Tuning a two-helix minibinder against a cyanobacterial anti-sigma factor

The target is a putative anti-sigma regulatory factor, a serine/threonine protein kinase from Cyanophyceae, and the sequence here may be just one domain of it. The site is mostly helical, with some loop residues along its edges.

Target sequence: MQSDFLIRQSSLQVTSDLKALETVLAWLEQFNHPDLTQETWWQYQVMVAEGFTNAARHAHQHLPTTTPILLEVHLYTQAIEIRIWDQGLPFDLPGKLADLLQQQPLLDPLEQESGRGLLFLHRLSDELSYSPVEPQGNCLLLRKYLVTAPAPYS

The starting binder has 72 residues, arranged as two helices joined by a loop: MTRLERLKERRRELIRAQNRVFDILAEGAKLGREAGLSDEETRQLSLAAGQLSWAIDEAMDMIDEERRRLAQ

Co-folded model of the target and the binder:
Amino acid sequence: MQSDFLIRQSSLQVTSDLKALETVLAWLEQFNHPDLTQETWWQYQVMVAEGFTNAARHAHQHLPTTTPILLEVHLYTQAIEIRIWDQGLPFDLPGKLADLLQQQPLLDPLEQESGRGLLFLHRLSDELSYSPVEPQGNCLLLRKYLVTAPAPYS
Amino acid sequence: MTRLERLKERRRELIRAQNRVFDILAEGAKLGREAGLSDEETRQLSLAAGQLSWAIDEAMDMIDEERRRLAQ
């Protein structure tokens, strides 16, 4: 992100309720832009929807539906960053993701555990992290670059 | 077929369904663009897909809870 400018930033707090998903996607509309392809815009919507679902369904699995989820989007000239904070227990994403990626070609579907949404997000994003934060909870960071660097050599 | 075996089979079906939903989500922007969908239509599709994914997760969680009870 060297030489990158912040264009727009917004935050939203919602509950861990499926009805909040419509609010989240409506809130995200402010980041749509005529210069985004519809494919890129769709990917942002899906990343946010699935990130919210991960917080609400998995991280907050044993918490009240009133438990807050904080979403924050930073739009830069060459990237978008999506941060989603949950109140769940610490989760070792690097270990879990490595396990899931190693298992994919040999998976018995019955043996797949939690983390399937995070694997999907890893597939959509250029960068993904999910790290514990103080005093409690985790932050999911998704980053997607807006510029594809072509390979100029043939 | 035992109840535990039926629960395992149902869970496999739900996983396959969710994988198809994820595949549609990964490819849906391309299909929507080719079909000429508006931004509002794509937002509605994103919302519907999220709701479906949520429902599948709920069903799998219920199955996993019952499987754990039967395995004790």
């Amino acid at each position: 992100m060297q030489s990158d400018f912040l264009i727009r930033q917004s935050s939203l707090q919602v509950t861990s309720d499926l009805k909040a998903l419509e609010t989240v996607l409506a809130w995200l509309e402010q980041f749509n832009h005529p210069d985004l392809t519809q494919e890129t815009w769709w990917q942002y919507q899906v990343m946010v929807a699935e990130g919210f679902t991960n917080a609400a369904r998995h991280a907050h699995q044993h918490l009240p539906t009133t438990t807050p989820i904080l979403l924050e989007v930073h739009l830069y000239t060459q990237a978008i960053e999506i941060r989603i904070w949950d109140q769940g227990l610490p989760f070792d994403l690097p270990g879990k993701l490595a396990d899931l990626l190693q298992q994919q070609p040999l998976l018995d579907p019955l043996e797949q555990e939690s983390g399937r949404g995070l694997l999907f997000l890893h597939r959509l994003s250029d960068e993904l992290s999910y790290s514990p934060v103080e005093p409690q909870g985790n932050c999911l960071l998704l980053r997607k670059y807006l510029v594809t660097a072509p390979a100029p050599y043939s | 077929m035992t109840r535990l075996e039926r629960l395992k089979e149902r869970r496999r079906e739900l996983i396959r369904a969710q994988n198809r939903v994820f595949d549609i989500l990964a490819e849906g922007a391309k299909l929507g663009r080719e079909a000429g969908l508006s931004d509002e239509e794509t937002r509605q599709l994103s919302l519907a897909a999220g709701q479906l994914s949520w429902a599948i997760d709920e069903a799998m969680d219920m199955i996993d809870e019952e499987r754990r009870r039967l395995a004790q």

The binder's first helix runs past target L110, R116, F120 and W42, while its second reaches from target N32 across L21 and L25 to R57. Nothing here is measured: the structures are computed, and the effect of each swap is inferred from how a structure prediction model rates the interface. Swaps always refer to the binder, and each mutant is built on and compared with the best design so far, the current lead.

1. F22->W with S46->A gives a better predicted binder. On the first helix, F22 lies against target E50 and F120, whereas the larger tryptophan keeps F120 and meets R116 and G117 instead of E50. On the second helix, S46 only grazes the target, but alanine settles against target W42 and Q45. A broader ring and the removal of a poorly used hydroxyl could each help. Both swaps carry forward into the current lead.

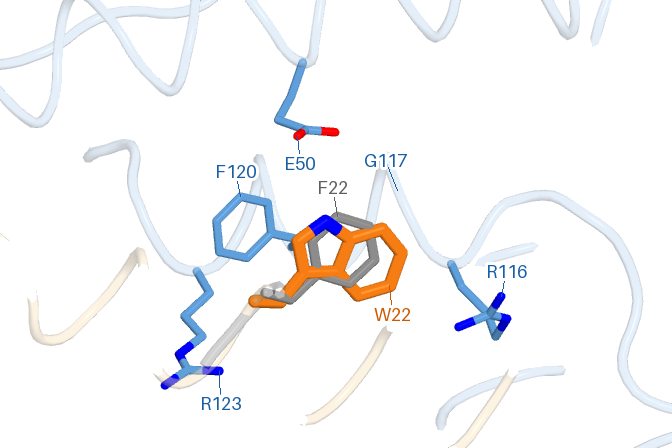
F22->W near target E50, R116, G117, F120 and R123, with the old side chain gray, the new one orange and target residues blue. Throughout, dashed lines are the polar contacts of just the one model drawn; the text counts only contacts that most of the models share.

2. D39->E with A46->S makes a much poorer predicted binder. Binder D39, early in the second helix, hydrogen bonds to target N32, and the longer glutamate loses that bond. Serine at 46 again loosens the fit against target W42 and Q45. This is consistent with a nonpolar side chain suiting 46, though the two swaps cannot be separated.

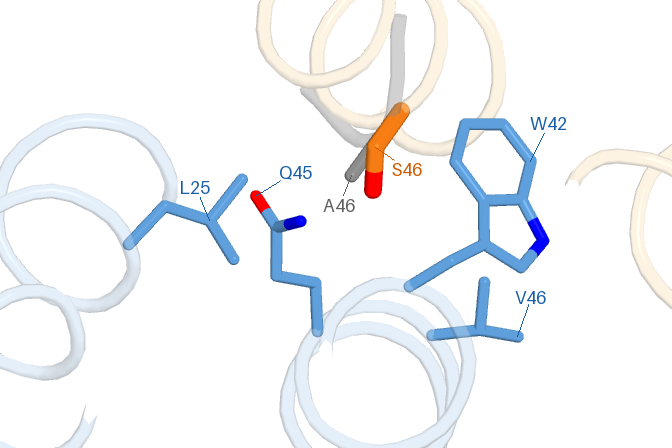
A46->S beside target L25, W42, Q45 and V46.

3. W54->E, on its own, yields a poorer predicted binder. This second-helix tryptophan spreads across target D17, L18, F52, T53, A56 and R57, while glutamate retains only T53. One might expect an acid to do well near target R57, but no salt bridge appears. The likely lesson is that this patch needs a broad ring to cover it.

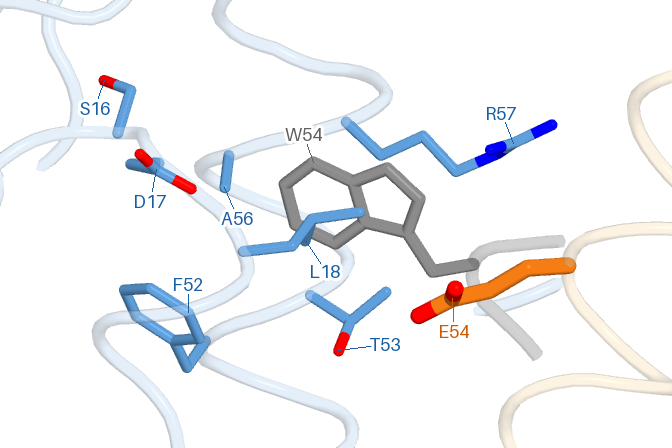
W54->E among target S16, D17, L18, F52, T53, A56 and R57.

4. With W22->Y and A29->S, the mutant is about as good a predicted binder as the current lead, which stays. Tyrosine keeps the contacts with target R116, G117 and F120 and adds a hydrogen bond to E50. Serine at 29, near the end of the first helix, holds on to target E39 but lets go of W42. Binder N19 also loses its hydrogen bond to target R116, so gains and losses may cancel.

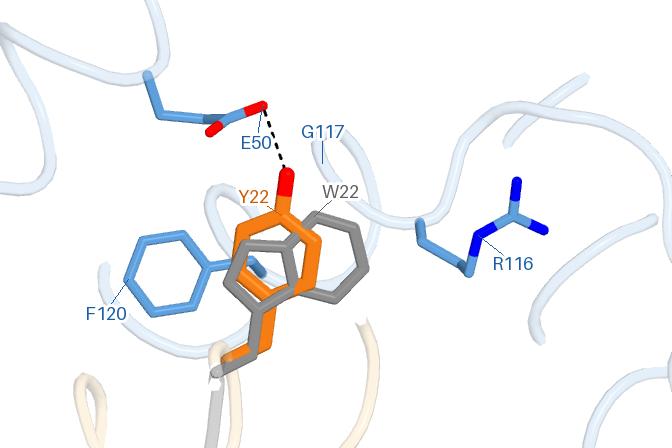
W22->Y with target E50, R116, G117 and F120.

5. R33->E with L47->A is a poorer predicted binder. In the binder's loop, position 33 trades a backbone hydrogen bond to target Q38 for simple packing against it. On the second helix, L47 rests on target L21, E22 and L25, which alanine can scarcely reach. Uncovering two target leucines is a plausible cost, although the charge reversal in the loop may contribute.

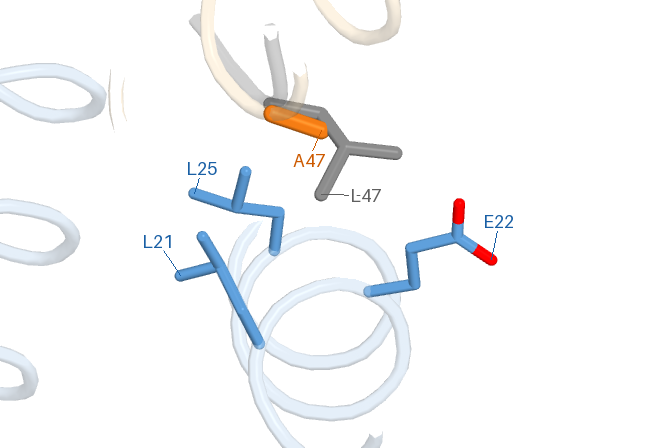
L47->A facing target L21, E22 and L25.

6. The pair W22->L and T42->V also produces a poorer predicted binder. Leucine still meets target R116 and F120 but loses G117. Valine, on the second helix, fits against target Q38 and W42, where threonine is only loosely engaged. Since tyrosine is tolerated at 22, I suspect the missing aromatic ring, but valine is never tested alone.

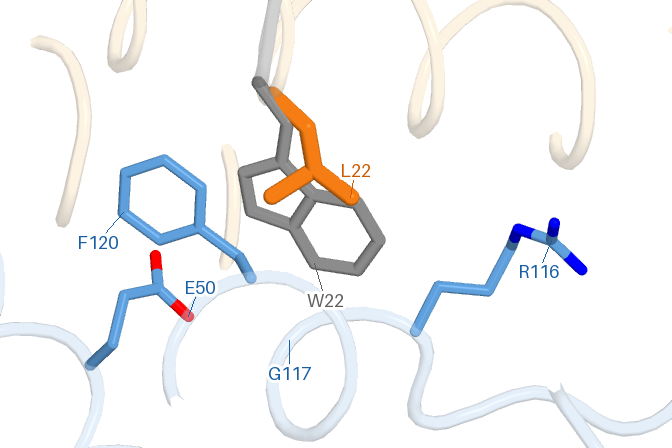
W22->L alongside target E50, R116, G117 and F120.

7. V21->I with M60->Q is a much better predicted binder. Neither valine nor isoleucine at 21, on the first helix, makes lasting contact with the target. At 60, on the second helix, methionine merely brushes target R116, whereas glutamine lies against target E113 and hydrogen bonds to it. An amide donor suits that carboxylate, making Q60 the more obvious explanation, though I21 could act indirectly. Elsewhere, binder R11 and R33 gain hydrogen bonds to the target backbone, and binder D23 loses its salt bridge to target R123. This mutant becomes the current lead.

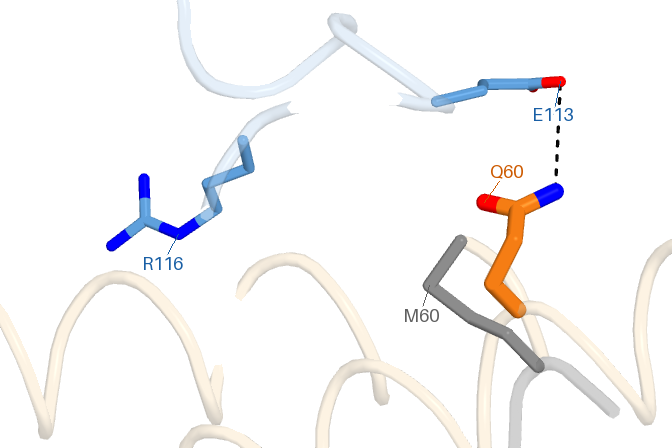
M60->Q near target E113 and R116.

8. D57->G with R67->A leaves the predicted binding essentially unchanged. These second-helix swaps remove the salt bridges from binder D57 to target R57 and from binder R67 to target E113. Glycine substitutes a backbone hydrogen bond to target R57, and binder D64 no longer sits close to the like-charged E113. Either the bridges are worth little or these changes compensate. Neither swap is kept.

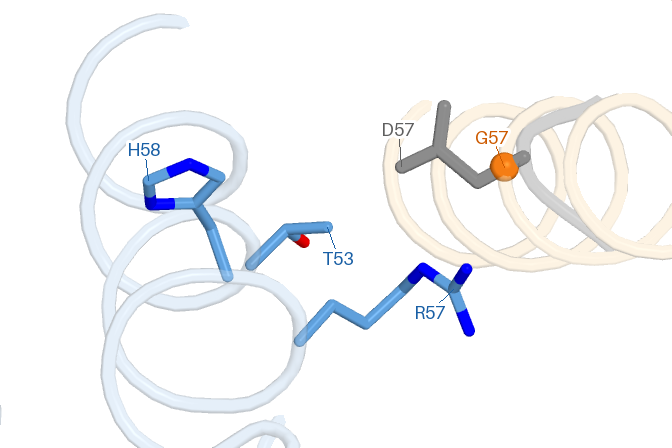
D57->G beside target T53, R57 and H58.

9. A29->T with G50->I comes out as a much poorer predicted binder. Threonine keeps target Q38 and E39 and adds a hydrogen bond to W42. Isoleucine, midway along the second helix, presses on target L21, A49 and E50, where glycine makes hardly any contact. However, binder N19 and W22 lose their hold on target R116, and binder L25 loses its backbone hydrogen bond to target W42. My reading is that extra bulk at one or both positions pushes the binder out of its fit.

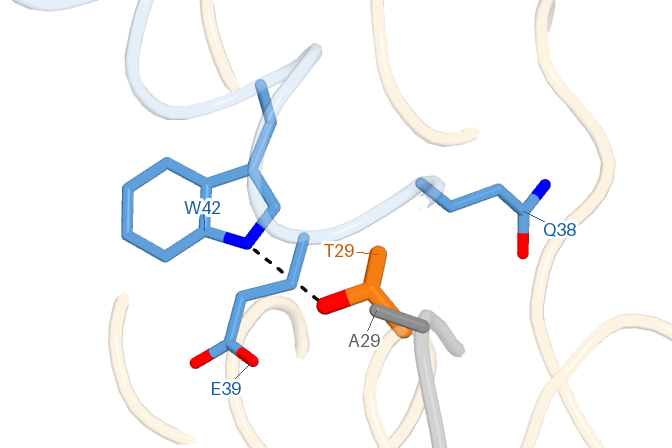
A29->T next to target Q38, E39 and W42.

10. Combining I15->R and R67->I makes a far poorer predicted binder. On the first helix, I15 sits against target L110 and R116. Arginine keeps both and hydrogen bonds to the L110 backbone, but brings its positive charge close to target R116. Isoleucine at 67 gives up the salt bridge to target E113. That bridge also disappears in mutant 8 without a net penalty, so repulsion at 15 is the likelier cause.

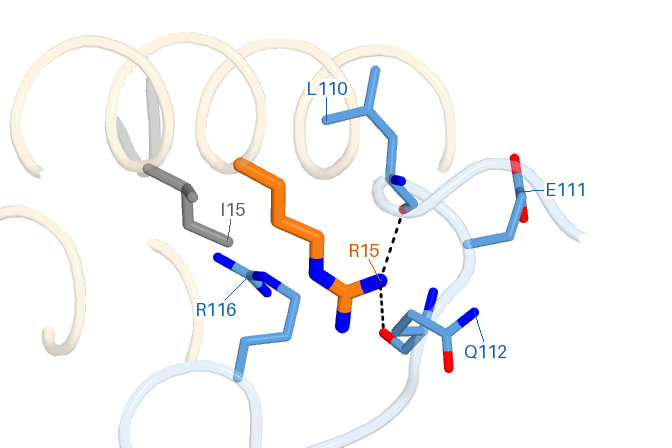
I15->R near target L110, E111, Q112 and R116, with the old binder laid onto the new pose.

11. R16->K with Q60->M is a much poorer predicted binder. Lysine, on the first helix, leans on target L110 just as arginine does. Methionine at 60 loses the hydrogen bond and packing with target E113, and the binder's loop also loosens around target L36 and Q38. Because I21 is still present, this strengthens the case for Q60, although the lysine keeps it from being a clean test.

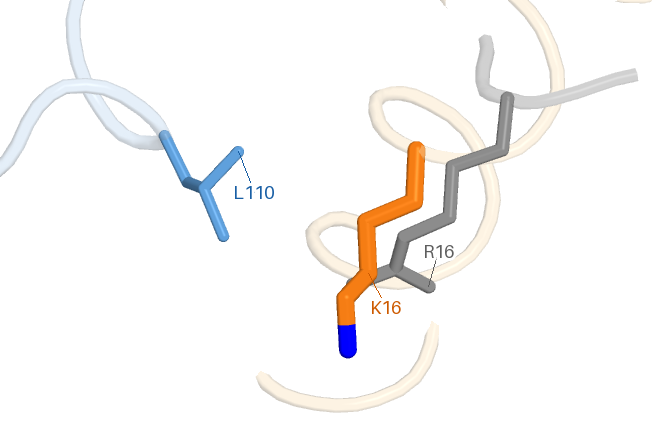
R16->K beside target L110, with the old binder laid onto the new pose.

12. R16->Q with D39->T is a comparable predicted binder, and the current lead stands. Glutamine maintains the contact with target L110, suggesting that position 16 needs no charge. Threonine at 39 drops the hydrogen bond to target N32 with no net cost. Loss of that bond alone is therefore an unlikely explanation for mutant 2.

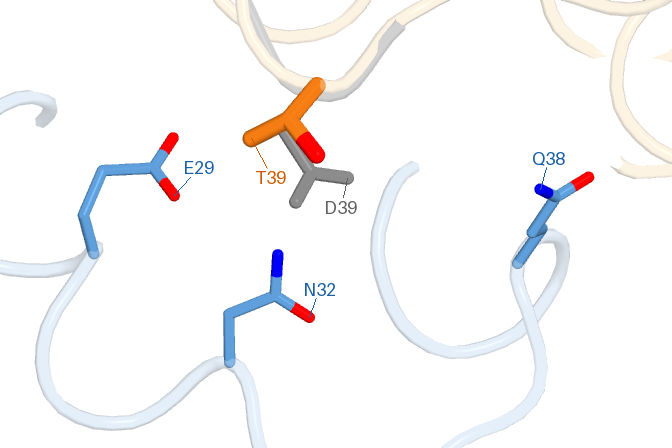
D39->T near target E29, N32 and Q38.

13. G50->D with I56->E gives a far poorer predicted binder. The model cannot place this mutant on the target with confidence, so there are no reliable new contacts to read. In the current lead, G50 lies near target L21, A49 and T53, and I56, further along the second helix, skims target R116. Aspartate may be both cramped and too near target E50. Crowding would also fit the isoleucine result at 50, but neither mutant changes that position alone.

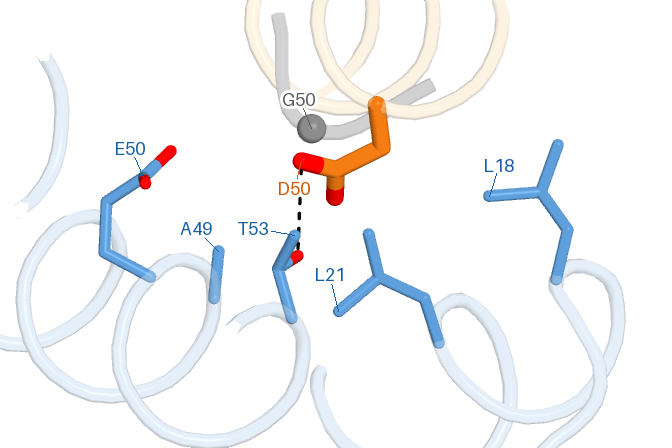
G50->D with target L18, L21, A49, E50 and T53.

14. L25->Y with R33->M turns out a poorer predicted binder. Binder L25, on the first helix, lies on target W42 and hydrogen bonds to it through the backbone. Tyrosine contacts target Q38 and W42 but loses that bond. Methionine at 33 gives up arginine's hydrogen bonds to target L36 and Q38. New contacts with target W42 from binder I21 and W22 apparently fail to make up the difference, and either swap could be responsible.

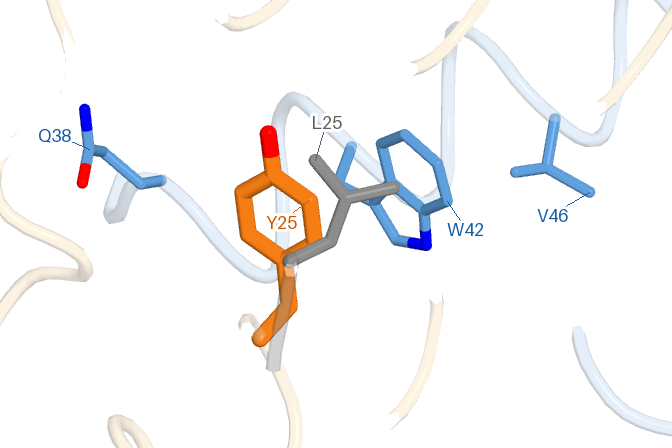
L25->Y against target Q38, W42 and V46.

15. The single swap A49->F gives a better predicted binder. Alanine at this second-helix position has no consistent contact with the target, while phenylalanine reaches target V46, E50 and F120. The ring probably fills spare room against a largely nonpolar surface. Around it, binder Q18 picks up target F120, and binder W22 shifts from target R116 toward W42 and R123. F49 joins the current lead.

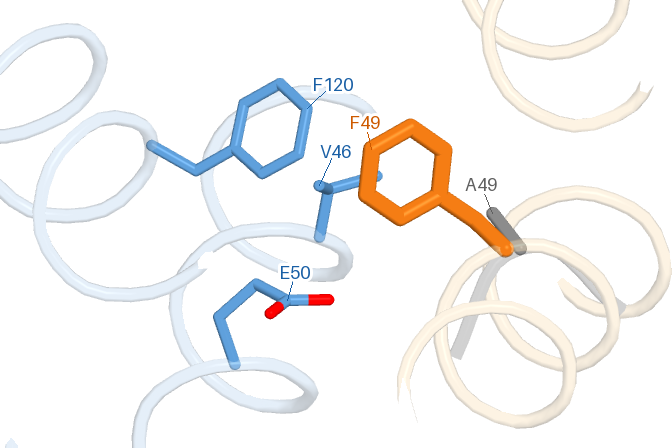
A49->F facing target V46, E50 and F120.

16. A46->I is neither a better nor a poorer predicted binder. Alanine here touches target Q45, and isoleucine extends to target L25, W42 and V46 as well. The position evidently has room for a larger nonpolar group, but the contacts do not explain why the extra packing brings no gain. Alanine stays.

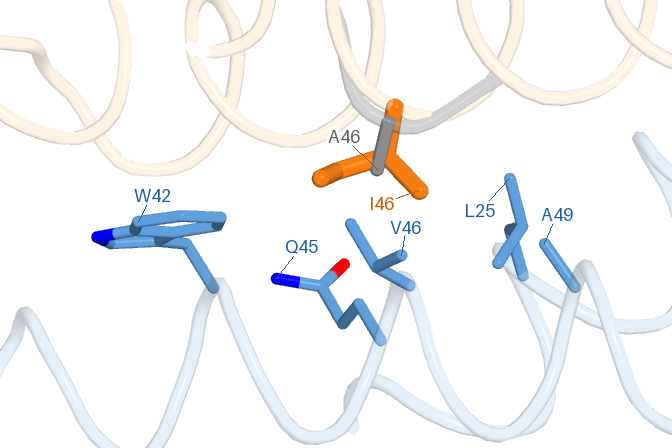
A46->I among target L25, W42, Q45, V46 and A49.

The best design overall is mutant 15, which carries V21->I, F22->W, S46->A, A49->F and M60->Q. It is a much better predicted binder than the starting design, and its interface is modelled with confidence.

Final sequence: MTRLERLKERRRELIRAQNRIWDILAEGAKLGREAGLSDEETRQLALAFGQLSWAIDEAQDMIDEERRRLAQ

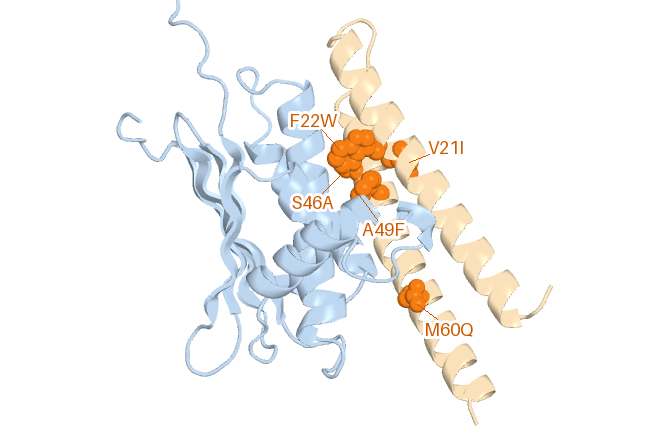
The whole final complex, with the target pale blue, the binder pale orange and side chains that differ from the start as orange spheres.

So what does this target want? The predictions favor aromatic rings at binder 54, over target L18, T53, A56 and R57, and at binder 49, against target V46 and F120. Those two have the cleanest evidence, from single swaps. Paired swaps point to tryptophan or tyrosine at 22 beside target F120, glutamine at 60 to hydrogen bond with target E113, leucine at 47 on target L21 and L25, and alanine or isoleucine at 46. They also support keeping binder I15 against target L110, and binder L25 and R33 around target W42 and Q38. Binder positions 16, 57 and 67 look more forgiving.

The predictions argue against an acid at 54 and, less directly, against a positive charge at 15 beside target R116, serine at 46, and bulk or charge in place of binder G50. They favor filling available room with matching chemistry, since extra contacts alone do not reliably improve predicted binding.